The target is 2-amino-4-hydroxy-6-hydroxymethyldihydropteridine pyrophosphokinase, a folate-pathway enzyme, from Lichenicoccus roseus.

Target sequence: MLILVAVGANLPGPWGDRPITTCLRAVQEVASLPGLRLQAVSAWYGSAAMPPSGQPDYVNGVIRLQGTAQVEPAWLLSALHRIEAAAGRVRSVANAARSLDLDLLAVGDVIRPAGVEPGSGPVLPHPRLAERSFVLQPLRDVCPDWVDPRDGRTVEALIAAVEAAPGPHGCGAASQPLLWNIPQR

The binder is a nanobody, starting from: DVQLVESGGGSVQAGGSLRLSCAASGRTSDILRMAWFRQAPGKEREFVVAILTFNGSTSYADSVKGRFTISVDNAKDTVYLQMNSLKPEDTAVYYCAAGSTNSTRPEYFDYWGLGTQVTVSS

Co-folded model of the target and the binder:
Amino acid sequence: MLILVAVGANLPGPWGDRPITTCLRAVQEVASLPGLRLQAVSAWYGSAAMPPSGQPDYVNGVIRLQGTAQVEPAWLLSALHRIEAAAGRVRSVANAARSLDLDLLAVGDVIRPAGVEPGSGPVLPHPRLAERSFVLQPLRDVCPDWVDPRDGRTVEALIAAVEAAPGPHGCGAASQPLLWNIPQR
Amino acid sequence: DVQLVESGGGSVQAGGSLRLSCAASGRTSDILRMAWFRQAPGKEREFVVAILTFNGSTSYADSVKGRFTISVDNAKDTVYLQMNSLKPEDTAVYYCAAGSTNSTRPEYFDYWGLGTQVTVSS
Repeated sequence: MLILVAVGANLPGPWGDRPITTCLRAVQEVASLPGLRLQAVSAWYGSAAMPPSGQPDYVNGVIRLQGTAQVEPAWLLSALHRIEAAAGRVRSVANAARSLDLDLLAVGDVIRPAGVEPGSGPVLPHPRLAERSFVLQPLRDVCPDWVDPRDGRTVEALIAAVEAAPGPHGCGAASQPLLWNIPQR
Repeated sequence: DVQLVESGGGSVQAGGSLRLSCAASGRTSDILRMAWFRQAPGKEREFVVAILTFNGSTSYADSVKGRFTISVDNAKDTVYLQMNSLKPEDTAVYYCAAGSTNSTRPEYFDYWGLGTQVTVSS
């Protein structure tokens, strides 16, 4: 069963002083959850020009996993929230608690509407996936043939739509993969 | 911030064995996987094998399956490449690489060693 998770970080945290270190540890934590097997990790995308010291303000990626039939969406969302809490609770500097974001993007072809009760489970696919270039571009890296089960749009069509009409805060603006500036020989 | 040092290269006759090592130092928390690439004279650098260091999951190029084995010692931040049943076409410079994705494309590897020569004579 296909599972897609968005990973993002922008602040130092208990797992490292750089957002990329937090993201990589999060990949390991998610990949170690029962019933999951890591299949792919996207390139890592930045939201701002890197300063000369080489650290971006935001780092985003998407991971692709294979889940067993026993992986329940509600359980998985709760597990992701526990991983976020572990990454965000060690340092409490006025809302620095958001040092890691894990968003459950998709579980196979499952479509789940918003529930009104606590524990009703995740909305699937993620409700803002189609609005976010920083999700859609790394999603294409790991699942270029992905089709939104809600309306049949391909990932390429979603990217084109977002880039044609970006939102007011640059949520739809194109981003570039982070290629660490180390010469290849 | 990450340095990779290969060792174990040398000359061997066809059918022989060699064991390569790659020691990582520095910010090794920035590494999700380690890999070996090789480049023969006049050819493009090619993927040989990779390992996800945290769980030991491996990926092999078809040309080396069954002959080469990668392993990791996380206490030493070192990967090993055991190369058996060597053929003259395995002659190349072998490069250790490390990166933050699980792509086999060389542009997604952030850190590279200087390489170690392997020569297999017929």

The site spans the target's helical face from I20 to S32, the strand from L38 to V41, and loop residues including D17, R18, S42 to W44 and W180. Numbering is sequential along each chain, not by an antibody scheme.

Nothing here is measured in a lab: every structure and outcome is a computed prediction. Each candidate is compared with the template, the best design so far.

## Candidate 1

Q: What does E107G do to target engagement?

A: It probably weakens it. The binder's E107, in CDR3, only grazes target L179, yet with glycine the model cannot place the binder reliably. So light a contact explains little; glycine may loosen the loop.

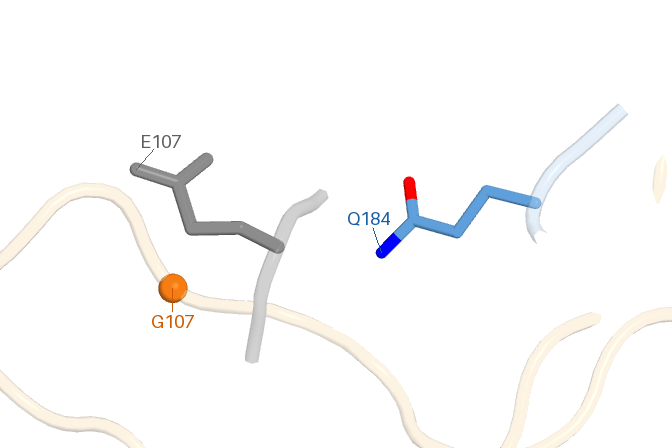
E107G overlaid on the template's pose near target Q184, with the old side chain gray, the new one orange and target residues blue. These views use one predicted model apiece and draw its polar contacts as dashes; only those that persist from model to model count as bonds in the text.

## Candidate 2

Q: Would T101I count as affinity maturation?

A: No, predicted affinity erodes. T101, in CDR3, lightly brushes target V41 to W44, and isoleucine leaves the binding mode uncertain. This stretch may prefer a small polar neighbor to a larger, greasy one.

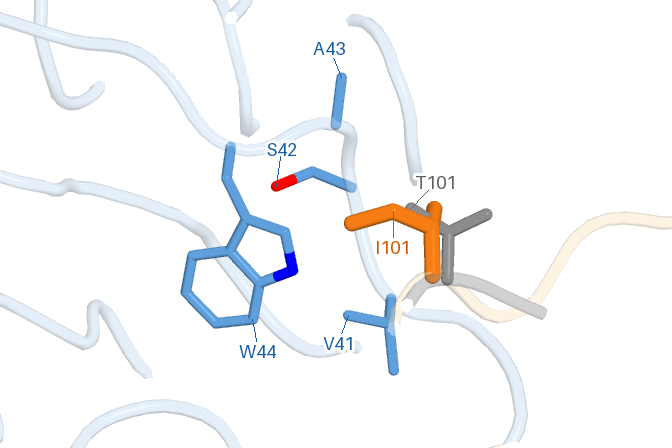
T101I overlaid on the template's pose beside target V41, S42, A43 and W44.

## Candidate 3

Q: Does P106Q make the binder less sticky?

A: Yes, it is predicted to be less sticky. P106, in CDR3, has no lasting target contact, so the contacts cannot say why glutamine leaves the model without a convincing complex.

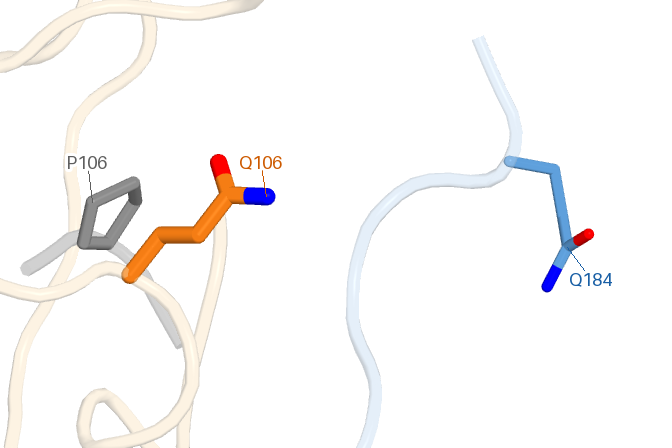
P106Q near target Q184.

## Candidate 4

Q: What happens to engagement with I31Y?

A: It probably becomes far stronger. Both side chains at this CDR1 position merely skim target L24. However, the binder's R27 gains a salt bridge with target D17, and its L32 settles against target L24, so tyrosine may work by repositioning the loop. This candidate becomes the template.

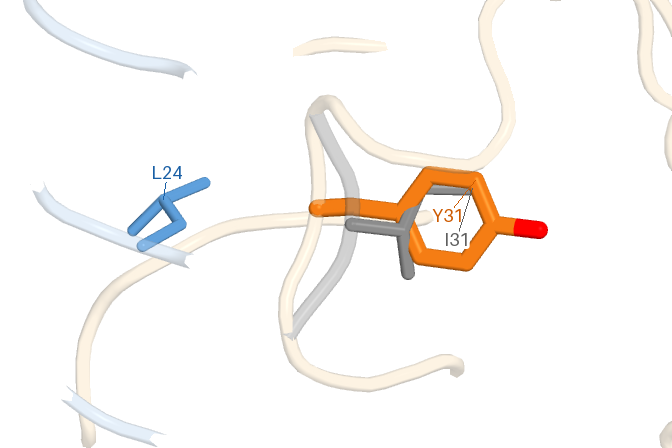
I31Y beside target L24.

## Candidate 5

Q: Is F54G an affinity-maturing change?

A: No, predicted affinity falls sharply. F54, in CDR2, rests against target Q28, A31 and L38, where helix meets strand. Glycine removes the ring covering that largely nonpolar patch, and no dependable pose remains.

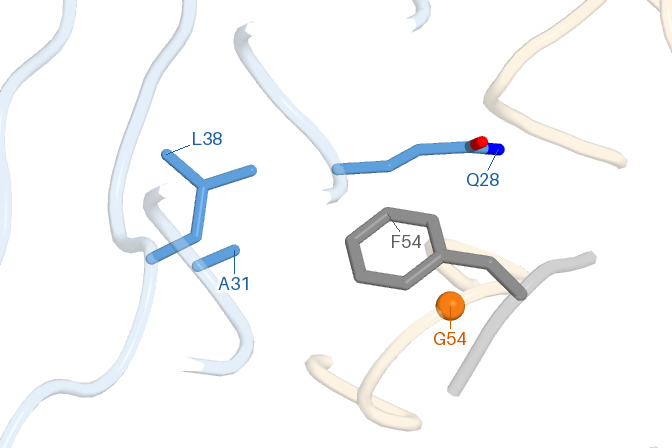
F54G with target Q28, A31 and L38.

## Candidate 6

Q: Is the binder less sticky with F109L?

A: Yes, much less, by prediction. F109, in CDR3, only brushes target W180 and N181, but with leucine the binder's placement becomes uncertain. The ring may mainly support the loop's own shape.

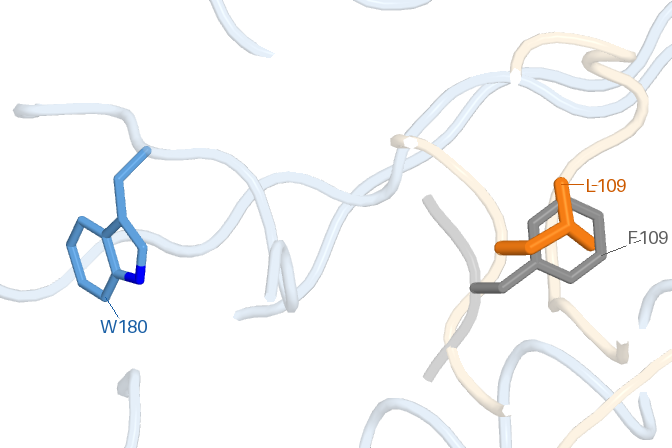
F109L near target W180.

## Candidate 7

Q: How does S100T affect engagement?

A: It probably strengthens it. At this CDR3 position, both serine and threonine lie against target L24 and make a backbone hydrogen bond to target W44. Threonine's extra methyl may fit more snugly by the leucine or steady the backbone. The template now carries I31Y+S100T.

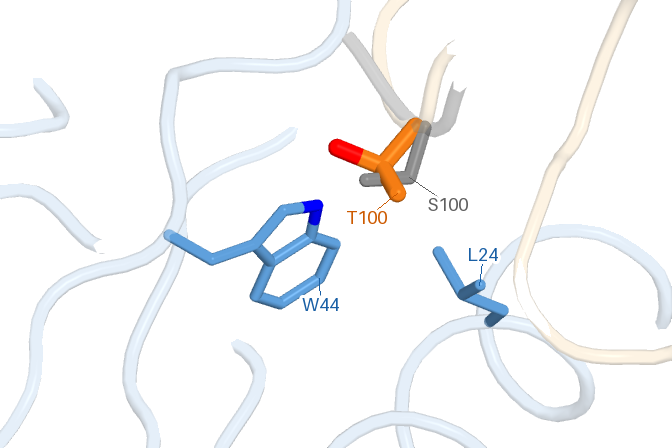
S100T with target L24 and W44.

## Candidate 8

Q: Does F54A mature affinity?

A: No, a large loss is predicted, and the complex is again unresolved. Alanine is less flexible than glycine, which suggests that the trouble is the missing ring against target Q28, A31 and L38.

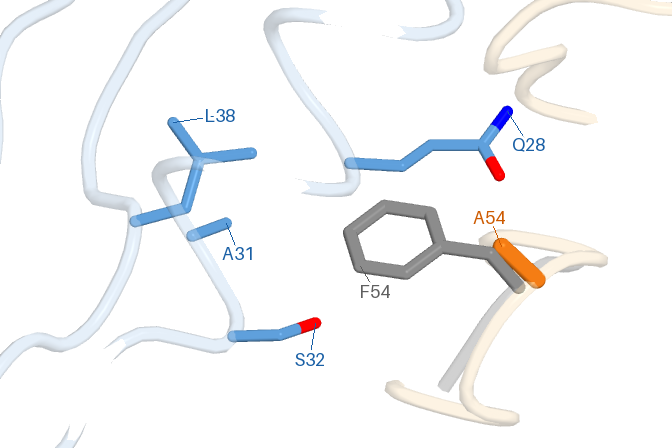
F54A overlaid on the template's pose with target Q28, A31, S32 and L38.

## Candidate 9

Q: Does N102W reduce stickiness?

A: Yes, in the prediction it does. N102, in CDR3, hydrogen-bonds to the backbone of target Q39 and V41 and leans on A40. Tryptophan lies along L38 to V41, bonds to Q39's backbone and pairs backbone to backbone with V41, while the binder's T101 gains contact with target A43. These broader contacts do not explain the loss; perhaps the bulky ring fits awkwardly.

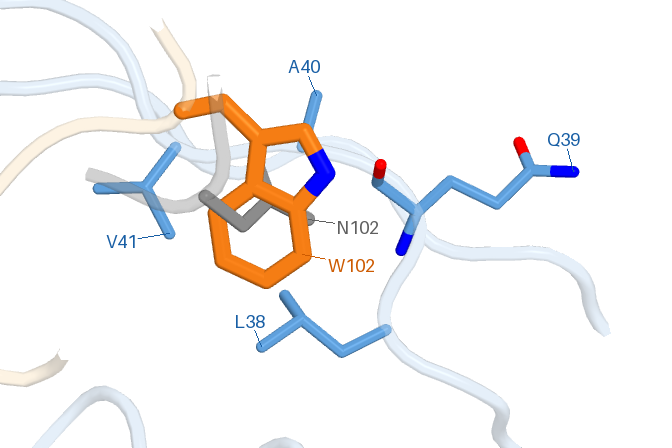
N102W along target L38, Q39, A40 and V41.

## Candidate 10

Q: What follows for engagement from R27Q?

A: It probably weakens. R27, in CDR1, forms a salt bridge with target D17 and lies against target R18 despite their like charges. Neutral glutamine loses the bridge and hardly reaches R18. Arginine's attraction and packing apparently outweigh the repulsion.

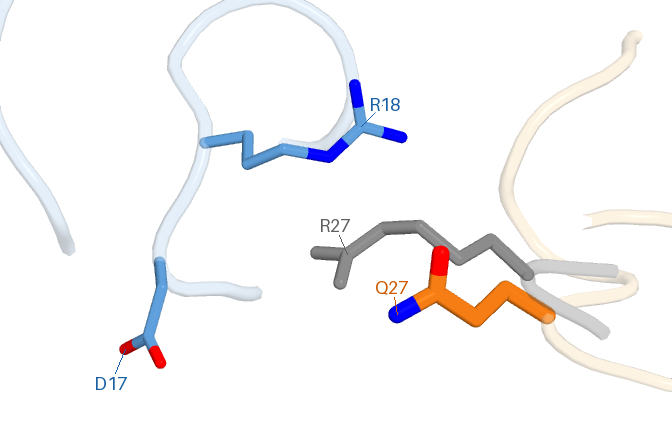
R27Q with target D17 and R18.

## Candidate 11

Q: Would F54Y be a maturing mutation?

A: No, predicted affinity drops steeply, with no trustworthy pose. Tyrosine keeps the ring and adds only a hydroxyl. The patch at target Q28, A31 and L38 may lack room or a partner for that polar tip.

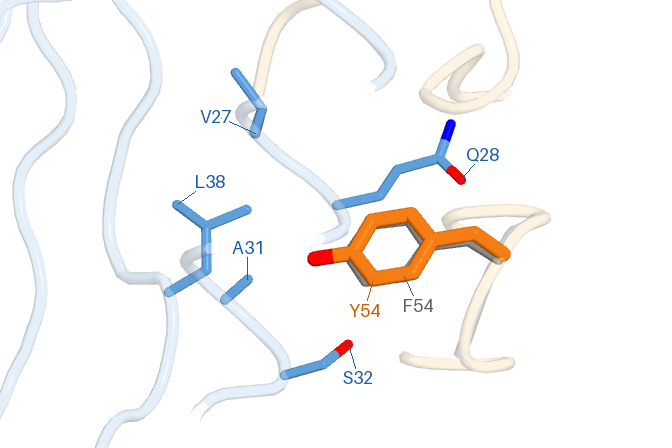
F54Y overlaid on the template's pose with target V27, Q28, A31, S32 and L38.

## Candidate 12

Q: With P106A, does the binder lose stickiness?

A: No, it is expected to be about equally sticky, and the template stays. Neither proline nor alanine holds a target contact. Proline's rigidity therefore seems dispensable, and glutamine's earlier cost may reflect its length or polarity.

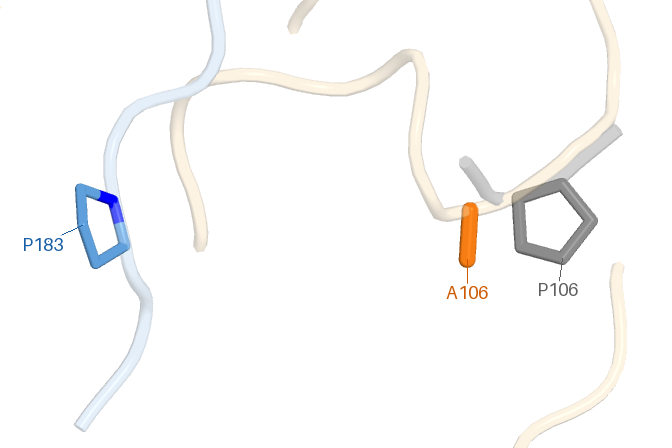
P106A near target P183.

## Candidate 13

Q: What does Y31F mean for engagement?

A: Probably weaker engagement. Phenylalanine skims target L24 just as tyrosine does, but the binder's R27 stops resting against target R18, and its D110 against target W180. The hydroxyl seems to matter indirectly, perhaps by holding the loops in place.

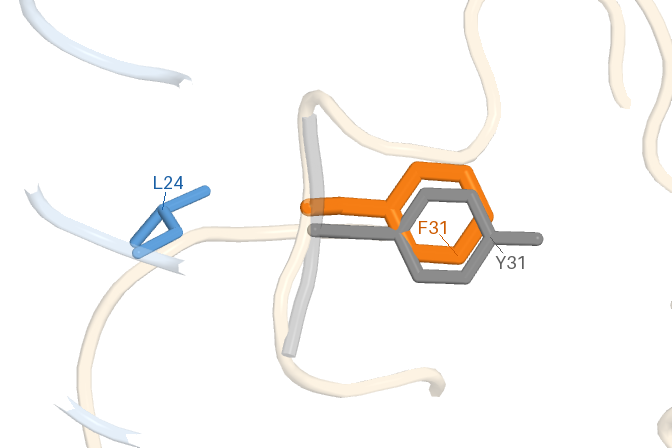
Y31F beside target L24.

## Candidate 14

Q: Does E107W qualify as affinity maturation?

A: No, predicted affinity erodes badly. E107 now grazes target L179 and I182, and with tryptophan the model finds no reliable arrangement. Since glycine also loses ground, glutamate's charge or its role within the loop may matter more than these contacts.

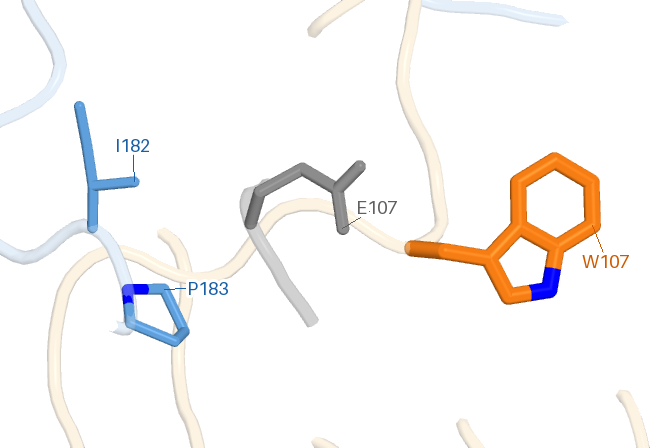
E107W overlaid on the template's pose near target I182 and P183.

## Candidate 15

Q: Does T100W leave the binder less sticky?

A: Yes, far less in the model, which cannot settle on a complex. Threonine sits close to target L24 and W44. A space that suits serine and threonine probably cannot take an indole ring without disrupting the backbone hydrogen bond.

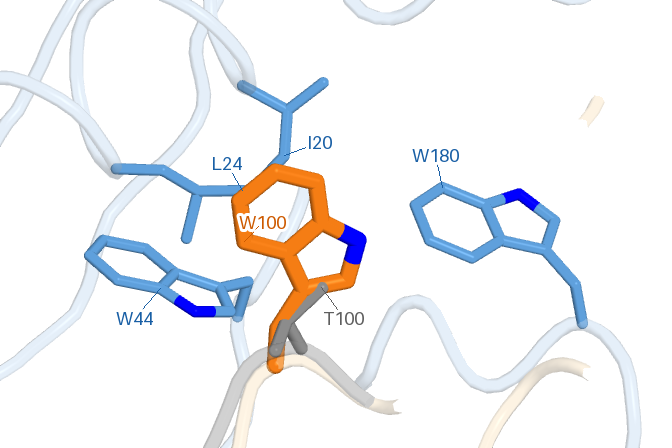
T100W overlaid on the template's pose with target I20, L24, W44 and W180.

## Candidate 16

Q: What is the consequence of N102L for engagement?

A: Probably stronger engagement. Leucine gives up asparagine's hydrogen bonds and its contact with target A40, and instead nestles against target L38, Q39 and V41. Given tryptophan's result, this strand seems to favor a nonpolar side chain of moderate size. This candidate becomes the template.

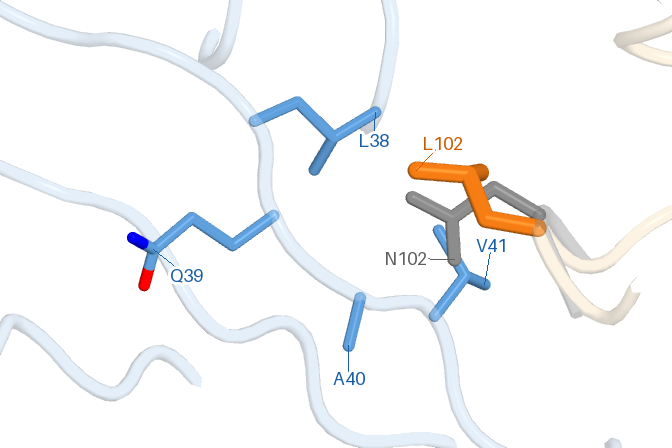
N102L along target L38, Q39, A40 and V41.

## What the target wants

The best design is I31Y+S100T+N102L, predicted to bind far better than the start, with a confidently modelled interface.

Final sequence: DVQLVESGGGSVQAGGSLRLSCAASGRTSDYLRMAWFRQAPGKEREFVVAILTFNGSTSYADSVKGRFTISVDNAKDTVYLQMNSLKPEDTAVYYCAAGTTLSTRPEYFDYWGLGTQVTVSS

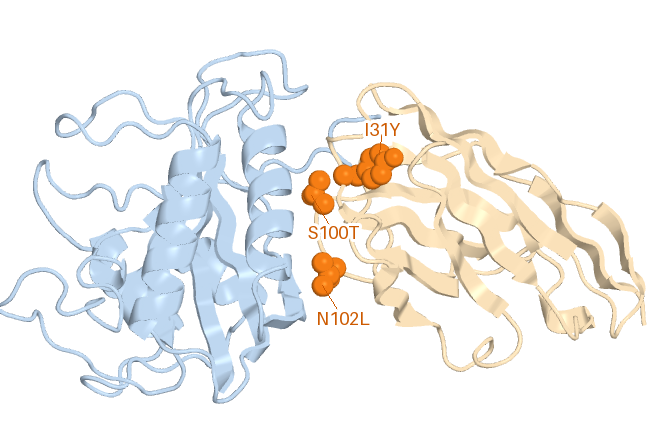
The final complex, with the target pale blue, the binder pale orange and the side chains that differ from the start as orange spheres.

The predictions favor a nonpolar center on the binder: phenylalanine at 54 against target Q28 and A31, leucine at 102 along the target's strand, and a compact threonine at 100 beside target L24, with its backbone bonded to W44. The binder's L32 covers target L24, V27 and Q28, and its D110 rests on target W180, though neither position is varied.

At the charged edge, they favor arginine at binder position 27, paired with target D17. The binder's D1 and D30, also untested, form salt bridges with target R18, and D30 hydrogen-bonds to target T21.

They also favor the binder's Y31, T101, E107 and F109 despite their light contacts, and proline or alanine over glutamine at 106. They disfavor shrinking F54 or adding a hydroxyl to it, removing Y31's hydroxyl, neutralizing R27, and placing tryptophan at 100, 102 or 107.